User: The target is the S1 motif domain of exoribonuclease 2 from Buchnera aphidicola subsp. Baizongia pistaciae, and the binder is a nanobody. How does the starting design sit on it?

Target: KNSFNAEIIDVFRSGIRVRSLKNGANIFIPSSFLHNIRNELLCHQDQGIVYINDKKMYSVSDIIQVKLINIRTQTRNLIGKPV

Starting design: QVQLVESGGGSVQAGGSLRLSCAASGNTFRNKQYGWFRQAPGKEREGVAALSKFPGGIYYADSVKGRFTVSLDNAKNTVYLQMNSLKPEDTALYYCAASRVIQQYKFLELEDVSYWGQGTQVTVSA

Co-folded model of the target and the binder:
Amino acid sequence: KNSFNAEIIDVFRSGIRVRSLKNGANIFIPSSFLHNIRNELLCHQDQGIVYINDKKMYSVSDIIQVKLINIRTQTRNLIGKPV
Amino acid sequence: QVQLVESGGGSVQAGGSLRLSCAASGNTFRNKQYGWFRQAPGKEREGVAALSKFPGGIYYADSVKGRFTVSLDNAKNTVYLQMNSLKPEDTALYYCAASRVIQQYKFLELEDVSYWGQGTQVTVSA
């Protein structure tokens, strides 16, 4: 209920950047919030694809449902997780 | 796009079984999440069953849990709804639904549906 739709803009080895369709905010989702088993996860930056167990799970331009994690940081970045 | 065509509806007596199929056509079958909804006369459309892309991501409405089984065949681009132990209150127009929204821990909700089939009628007589 406290979630919103966001578009995946970038894939990094450390996670993904998404843009909220609700208000345009940029939100970072750390790779640990994409999957909890590190050796099963591949964030392929050049392809813009996140794999879990060699299966394409997320891609740039996908719409995902995200919950904002209310973590205050010195970097102005909002942190979220998929739900 | 995706186009959704349901089949397998019909009339059956209470206690019977039906299997609904939803053939999905279009260029992006695998990047969508699918489910089934139903609408009885005079009632709001309600979710029945849904699948997510993630393992264990299967949802059933409480009223059908244990009697209905949703499944997906990626090779055939087809979504199924196996309906067992049917009751008169299961009578409704059943719709296949698809969403472009990827959800990990939530299931397909009415507001997230991007594509609807035309529906297939299921009638269960006492």

Model: The predictions cannot place it with any confidence. Every structure and outcome here is computed, and none is measured. Residues are numbered sequentially along each chain, not by an antibody scheme.

User: What happens with Gln104Phe and Asp112Asn, both in the binder's CDR3?

Model: This candidate outperforms the start in silico and becomes the working design. It now has a defined pose: Phe104 rests against the target's Tyr58, Pro82 and Val83 and forms a backbone hydrogen bond with Val83, while Asn112 hydrogen-bonds to the target's Asn5. An aromatic ring plausibly suits that nonpolar patch better than glutamine, but the changes come together, so neither can take the credit alone.

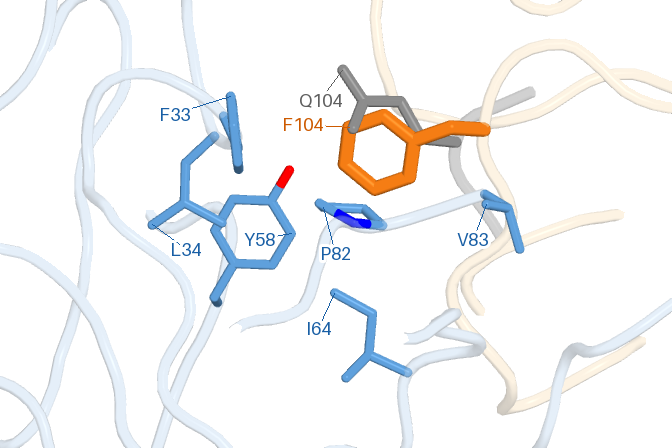
Gln104Phe near the target's Tyr58, Pro82 and Val83, with the old side chain gray, the new one orange and target residues blue. Each close-up shows one of several predicted models, with close polar atoms joined by dashes; the description keeps to bonds found in a majority of the models.

User: And Glu109Pro, also in CDR3?

Model: In silico it outperforms the working design, and it is carried forward. Glu109 makes a salt bridge with the target's Lys1 and a hydrogen bond to Gln65. Proline has no lasting contact, but the binder's Asn112 gains a hydrogen bond to Gln65. Proline restricts the backbone, so it may steady the loop enough to outweigh the lost contacts.

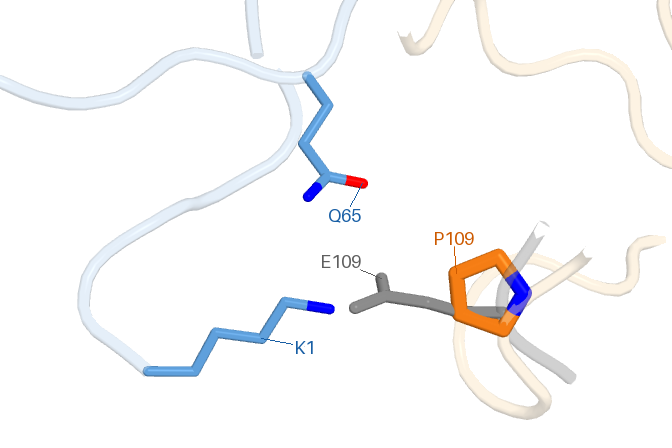
Glu109Pro with the target's Lys1 and Gln65.

User: What about Ile102Val, in the same loop?

Model: It underperforms by a wide margin in silico and is dropped. Ile102 nestles against the target's Tyr58, Asp62 and Ile64, and its backbone hydrogen-bonds to those of Ile63 and Gln65, much as neighboring strands pair in a sheet. With valine, just one carbon smaller, the pose becomes uncertain. Close side-chain packing may be what holds that pairing in place.

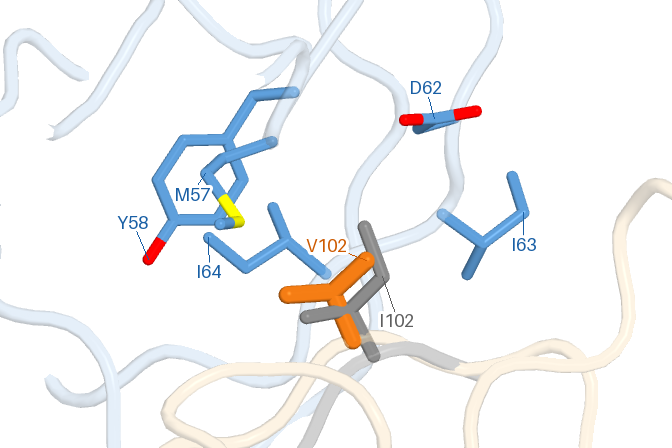
Ile102Val beside the target's Tyr58, Asp62 and Ile64.

User: How does Ile102Trp do together with Gln103Val?

Model: The pair heavily underperforms in silico, so neither is kept. In the working design, Gln103 lies against the target's Gln65, next to the contacts of Ile102. The candidate has no reliable pose. Tryptophan may be too bulky, or valine may be a poor partner for Gln65, and this result cannot separate the two.

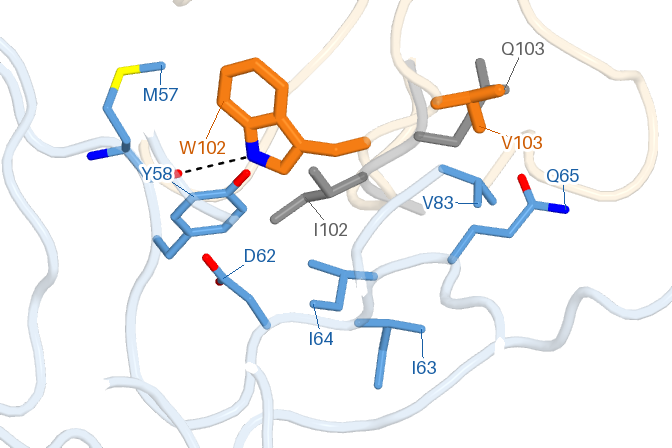
Ile102Trp and Gln103Val with the target's Tyr58, Asp62, Ile64 and Gln65.

User: Suppose Val101Trp is combined with Phe104Tyr in CDR3?

Model: That candidate also underperforms badly in silico and is set aside. Val101 sits against the target's Asn5, Ile63 and Gln65, and Phe104 at this stage against Pro82 and Val83. After the changes, the binder cannot be placed confidently. A large ring at 101 could crowd the strand pairing, and a hydroxyl at 104 could disturb nonpolar packing. Either or both may be responsible.

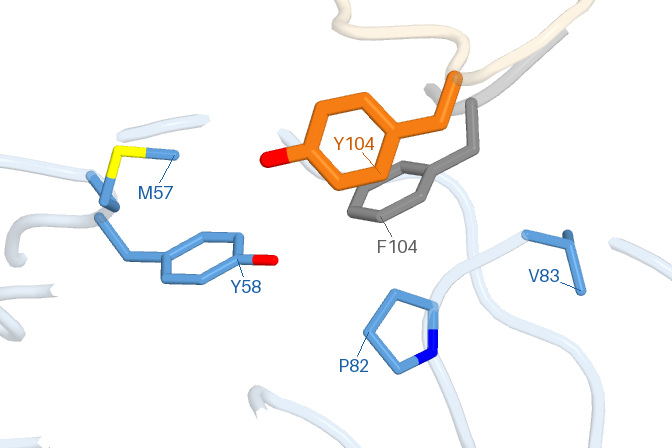
Phe104Tyr laid onto the earlier design's pose, near the target's Tyr58, Pro82 and Val83.

User: What does Tyr105His do, one residue further along?

Model: It performs about level with the working design in silico, so tyrosine stays. Tyr105 only grazes the target's Gln65 and Val83, whereas His105 forms a backbone hydrogen bond with Val83. That bond brings no evident gain, and the similar results suggest that little depends on which of these rings is present.

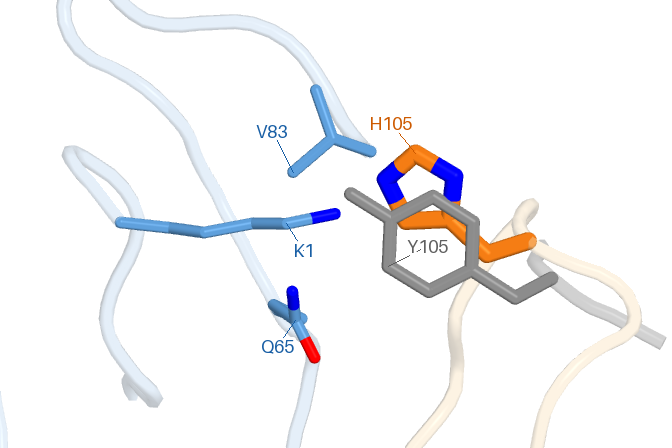
Tyr105His with the target's Lys1, Gln65 and Val83.

User: How about Arg30Lys in CDR1 with Phe104Asn in CDR3?

Model: Together they underperform sharply in silico and are discarded. Arg30 leans on the target's Ser61 and forms a salt bridge with Asp62, while lysine only brushes them. Asn104 keeps the contact and backbone hydrogen bond with the target's Val83 but loses Pro82. A small polar side chain probably covers that patch poorly, although the loss cannot be assigned to one change.

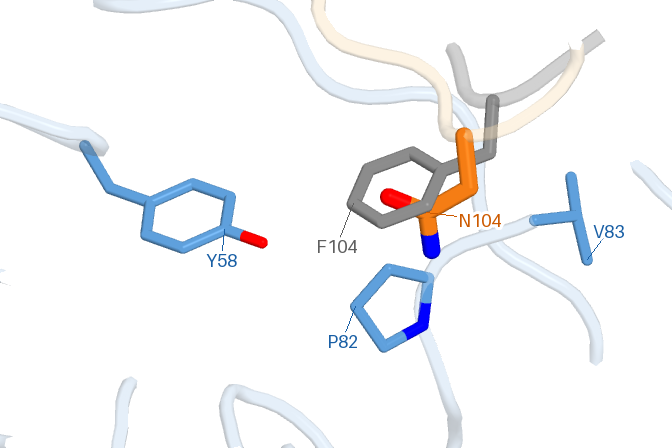
Phe104Asn near the target's Tyr58, Pro82 and Val83.

User: What comes of Pro55Leu in CDR2?

Model: This change outperforms the working design in silico and is adopted. Neither proline nor leucine makes a persistent contact with the target, so the contacts don't explain the gain. Releasing proline's backbone restraint might let CDR2 settle differently, but that is conjecture.

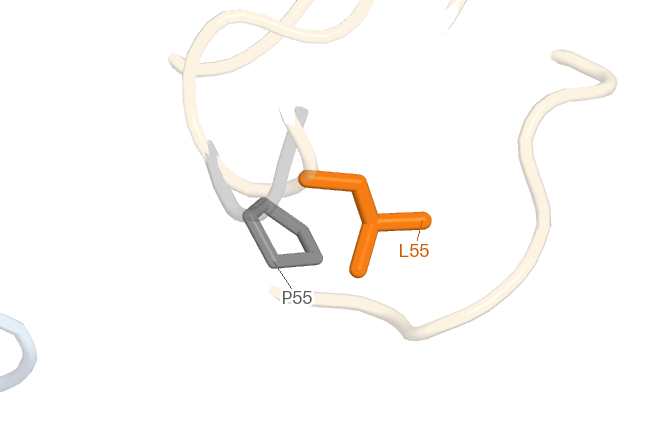
Pro55Leu, with no target residue close enough to be drawn.

User: And Lys32Arg in CDR1 with Lys53Ile in CDR2?

Model: The combination underperforms in silico and is not kept. The binder's residue 32 forms a salt bridge with the target's Asp62 as either lysine or arginine, and residue 53 has no stable target contact in either form. The contacts offer no clear reason for the decline.

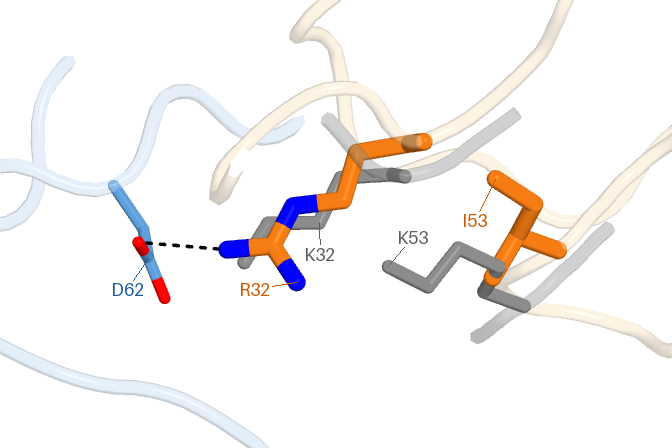
Lys32Arg and Lys53Ile with the target's Asp62.

User: How does Val101Ile fare in CDR3?

Model: It underperforms in silico, so valine remains. Both side chains touch the target's Asn5 and Ile63, but with isoleucine the binder's Asn112 loses its hydrogen bond to Asn5. The extra carbon may disturb a tight corner, which would also fit the earlier result for the pair containing tryptophan here.

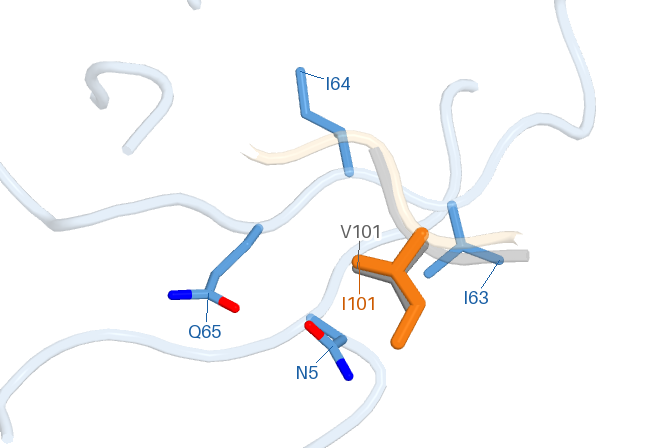
Val101Ile beside the target's Asn5, Ile63 and Gln65.

User: What about Arg30Ile in CDR1?

Model: In silico it roughly matches the working design, which keeps its arginine. Isoleucine gives up the contact with the target's Ser61 and the salt bridge with Asp62. Meanwhile the binder's Arg100 gains a hydrogen bond to the backbone of Ser61 and settles against Ile63, which may compensate. The Arg30 salt bridge thus looks dispensable. This hints that Phe104Asn is the costlier partner of Arg30Lys, without proving it.

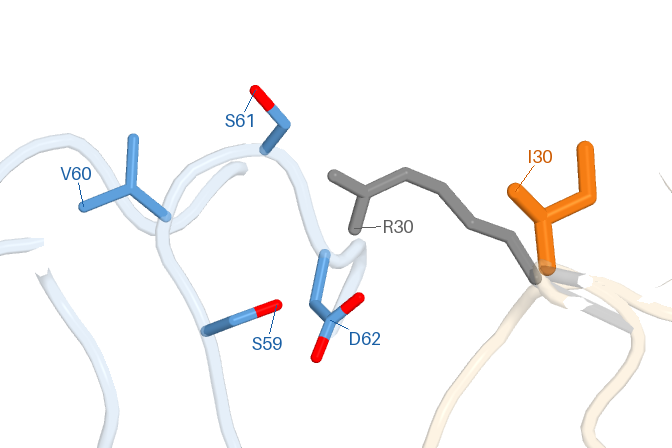
Arg30Ile near the target's Ser61 and Asp62.

User: What is the effect of Phe54Val in CDR2?

Model: The candidate underperforms in silico, and phenylalanine is retained. Phe54 lies against the target's Met57 and Tyr58, whereas valine only skims Met57. The binder's Phe104 picks up a contact with Tyr58, evidently not enough to compensate. A broad ring probably suits these sulfur-containing and aromatic side chains better than a short branched group.

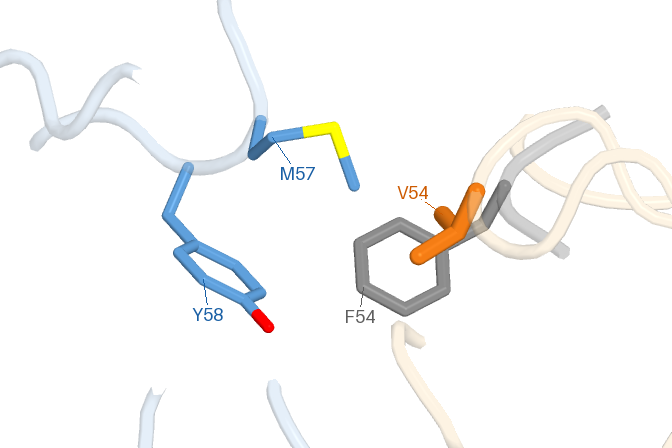
Phe54Val with the target's Met57 and Tyr58.

User: And its neighbor, Lys53Arg?

Model: It underperforms severely in silico and is dropped. Neither residue keeps up a contact with the target, and the charge is unchanged, though the binder's Val101 loses its contact with the target's Asn5. An indirect effect on the loops is possible, but the contacts hardly account for so large a drop.

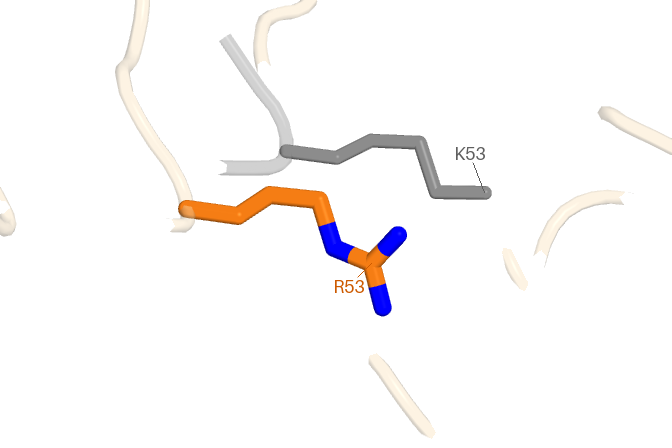
Lys53Arg, with no target residue near enough to be drawn.

User: What does Ile102Val do now that the working design carries Leu55?

Model: Once again it underperforms by far in silico, and isoleucine stays. The pose that has Ile102 against the target's Tyr58, Asp62 and Ile64 gives way to an uncertain one. The CDR2 change does not make this position tolerant of a shorter side chain.

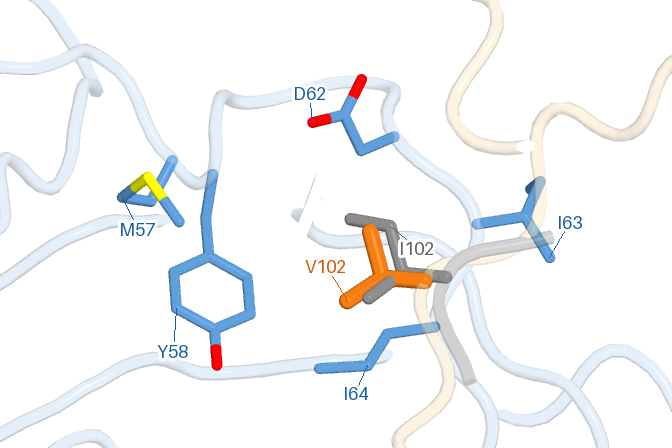
Ile102Val with the target's Met57, Tyr58, Asp62, Ile63 and Ile64.

User: And Ile102Phe?

Model: Phenylalanine greatly underperforms isoleucine in silico and is not adopted. There is no dependable pose in which to find the packing on the target's Tyr58 and Ile64 or the backbone pairing with Ile63 and Gln65. Since both smaller and larger nonpolar side chains fare poorly, hydrophobicity alone seems insufficient.

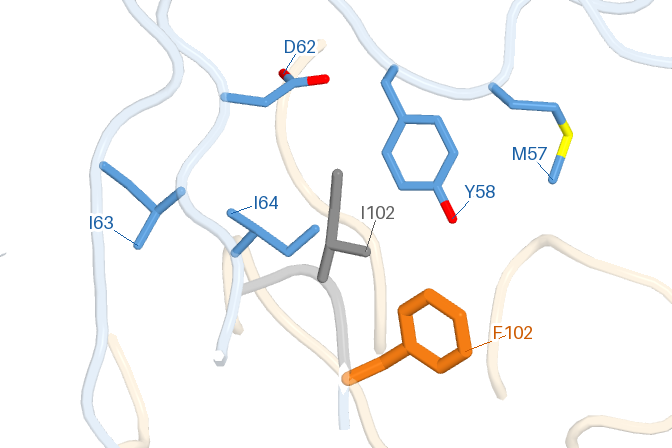
Ile102Phe laid onto the earlier design's pose, beside the target's Tyr58, Asp62 and Ile64.

User: What happens with Lys32Arg by itself?

Model: It underperforms in silico, so lysine is kept. The salt bridge with the target's Asp62 survives, leaving the contacts uninformative, though arginine's broader tip may fit less comfortably. This change could be enough to explain the earlier decline with Lys53Ile, whose own effect remains unknown.

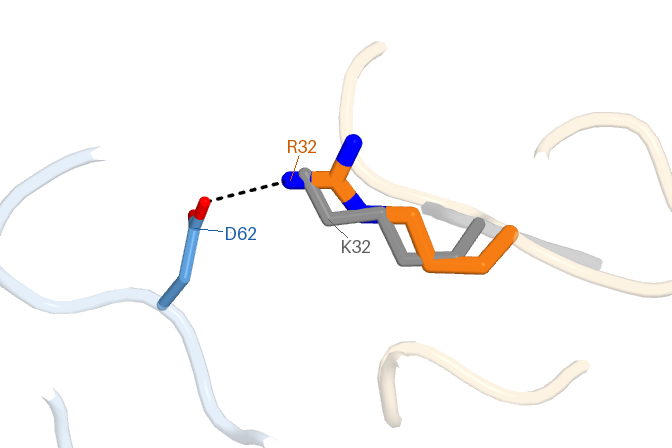
Lys32Arg with the target's Asp62.

User: How does Ile102Leu compare?

Model: In silico it underperforms by a large margin and is set aside. Leucine is the same size as isoleucine, yet the pose built around the target's Tyr58 and Asp62 through Gln65 is no longer predicted with confidence. Isoleucine branches next to the backbone, which favors a strand conformation, and it reaches further than valine. The site probably needs both that shape and that length.

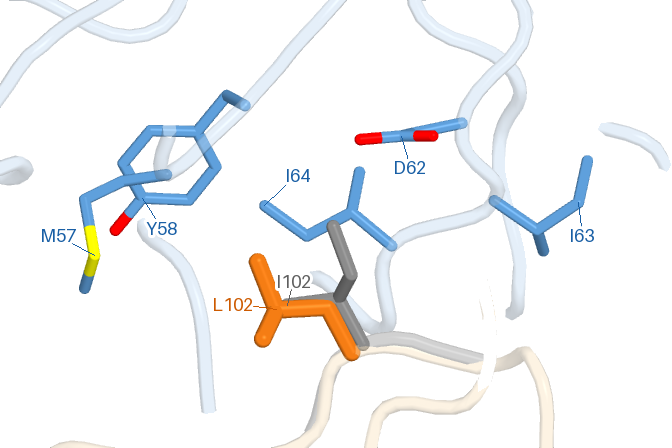
Ile102Leu beside the target's Tyr58, Asp62 and Ile64.

User: Which design comes out best overall?

Model: The working design with Pro55Leu, Gln104Phe, Glu109Pro and Asp112Asn. It far outperforms the start in silico, although its predicted interface is only moderately confident and real binding is unknown.

Final design: QVQLVESGGGSVQAGGSLRLSCAASGNTFRNKQYGWFRQAPGKEREGVAALSKFLGGIYYADSVKGRFTVSLDNAKNTVYLQMNSLKPEDTALYYCAASRVIQFYKFLPLENVSYWGQGTQVTVSA

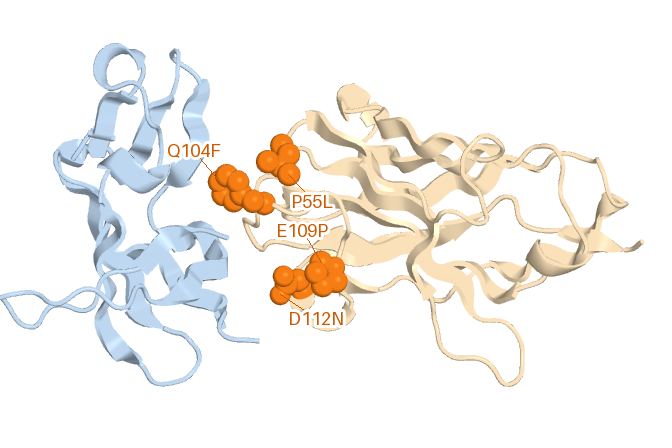
The whole final complex, with the target pale blue, the binder pale orange and the side chains that differ from the start as orange spheres.

User: What does this target want from a binder?

Model: The predictions favor a CDR3 that pairs its backbone with the target's strand at Ile63 and Gln65. The binder's Ile102 is central, packing against the target's Tyr58, Asp62 and Ile64. Around it, they favor a small valine at 101 against Asn5 and Ile63, and phenylalanine at 104 against Pro82 and Val83. The binder's Gln103 touches the target's Gln65, and Asn112 offers a neutral amide to Asn5 and Gln65. The support for 103, 104 and 112 comes only from paired changes.

Outside CDR3, they favor an aromatic ring at the binder's position 54 against the target's Met57 and Tyr58, and lysine at 32 opposite Asp62. Proline at 109 and leucine at 55 help in the models without steady target contacts, while positions 30 and 105 each tolerate a substitution.

The predictions argue against valine, leucine or phenylalanine at 102, extra bulk at 101, a small side chain at 54, and arginine in place of lysine at 32 or 53. On this surface, even conservative swaps can be costly for predicted binding.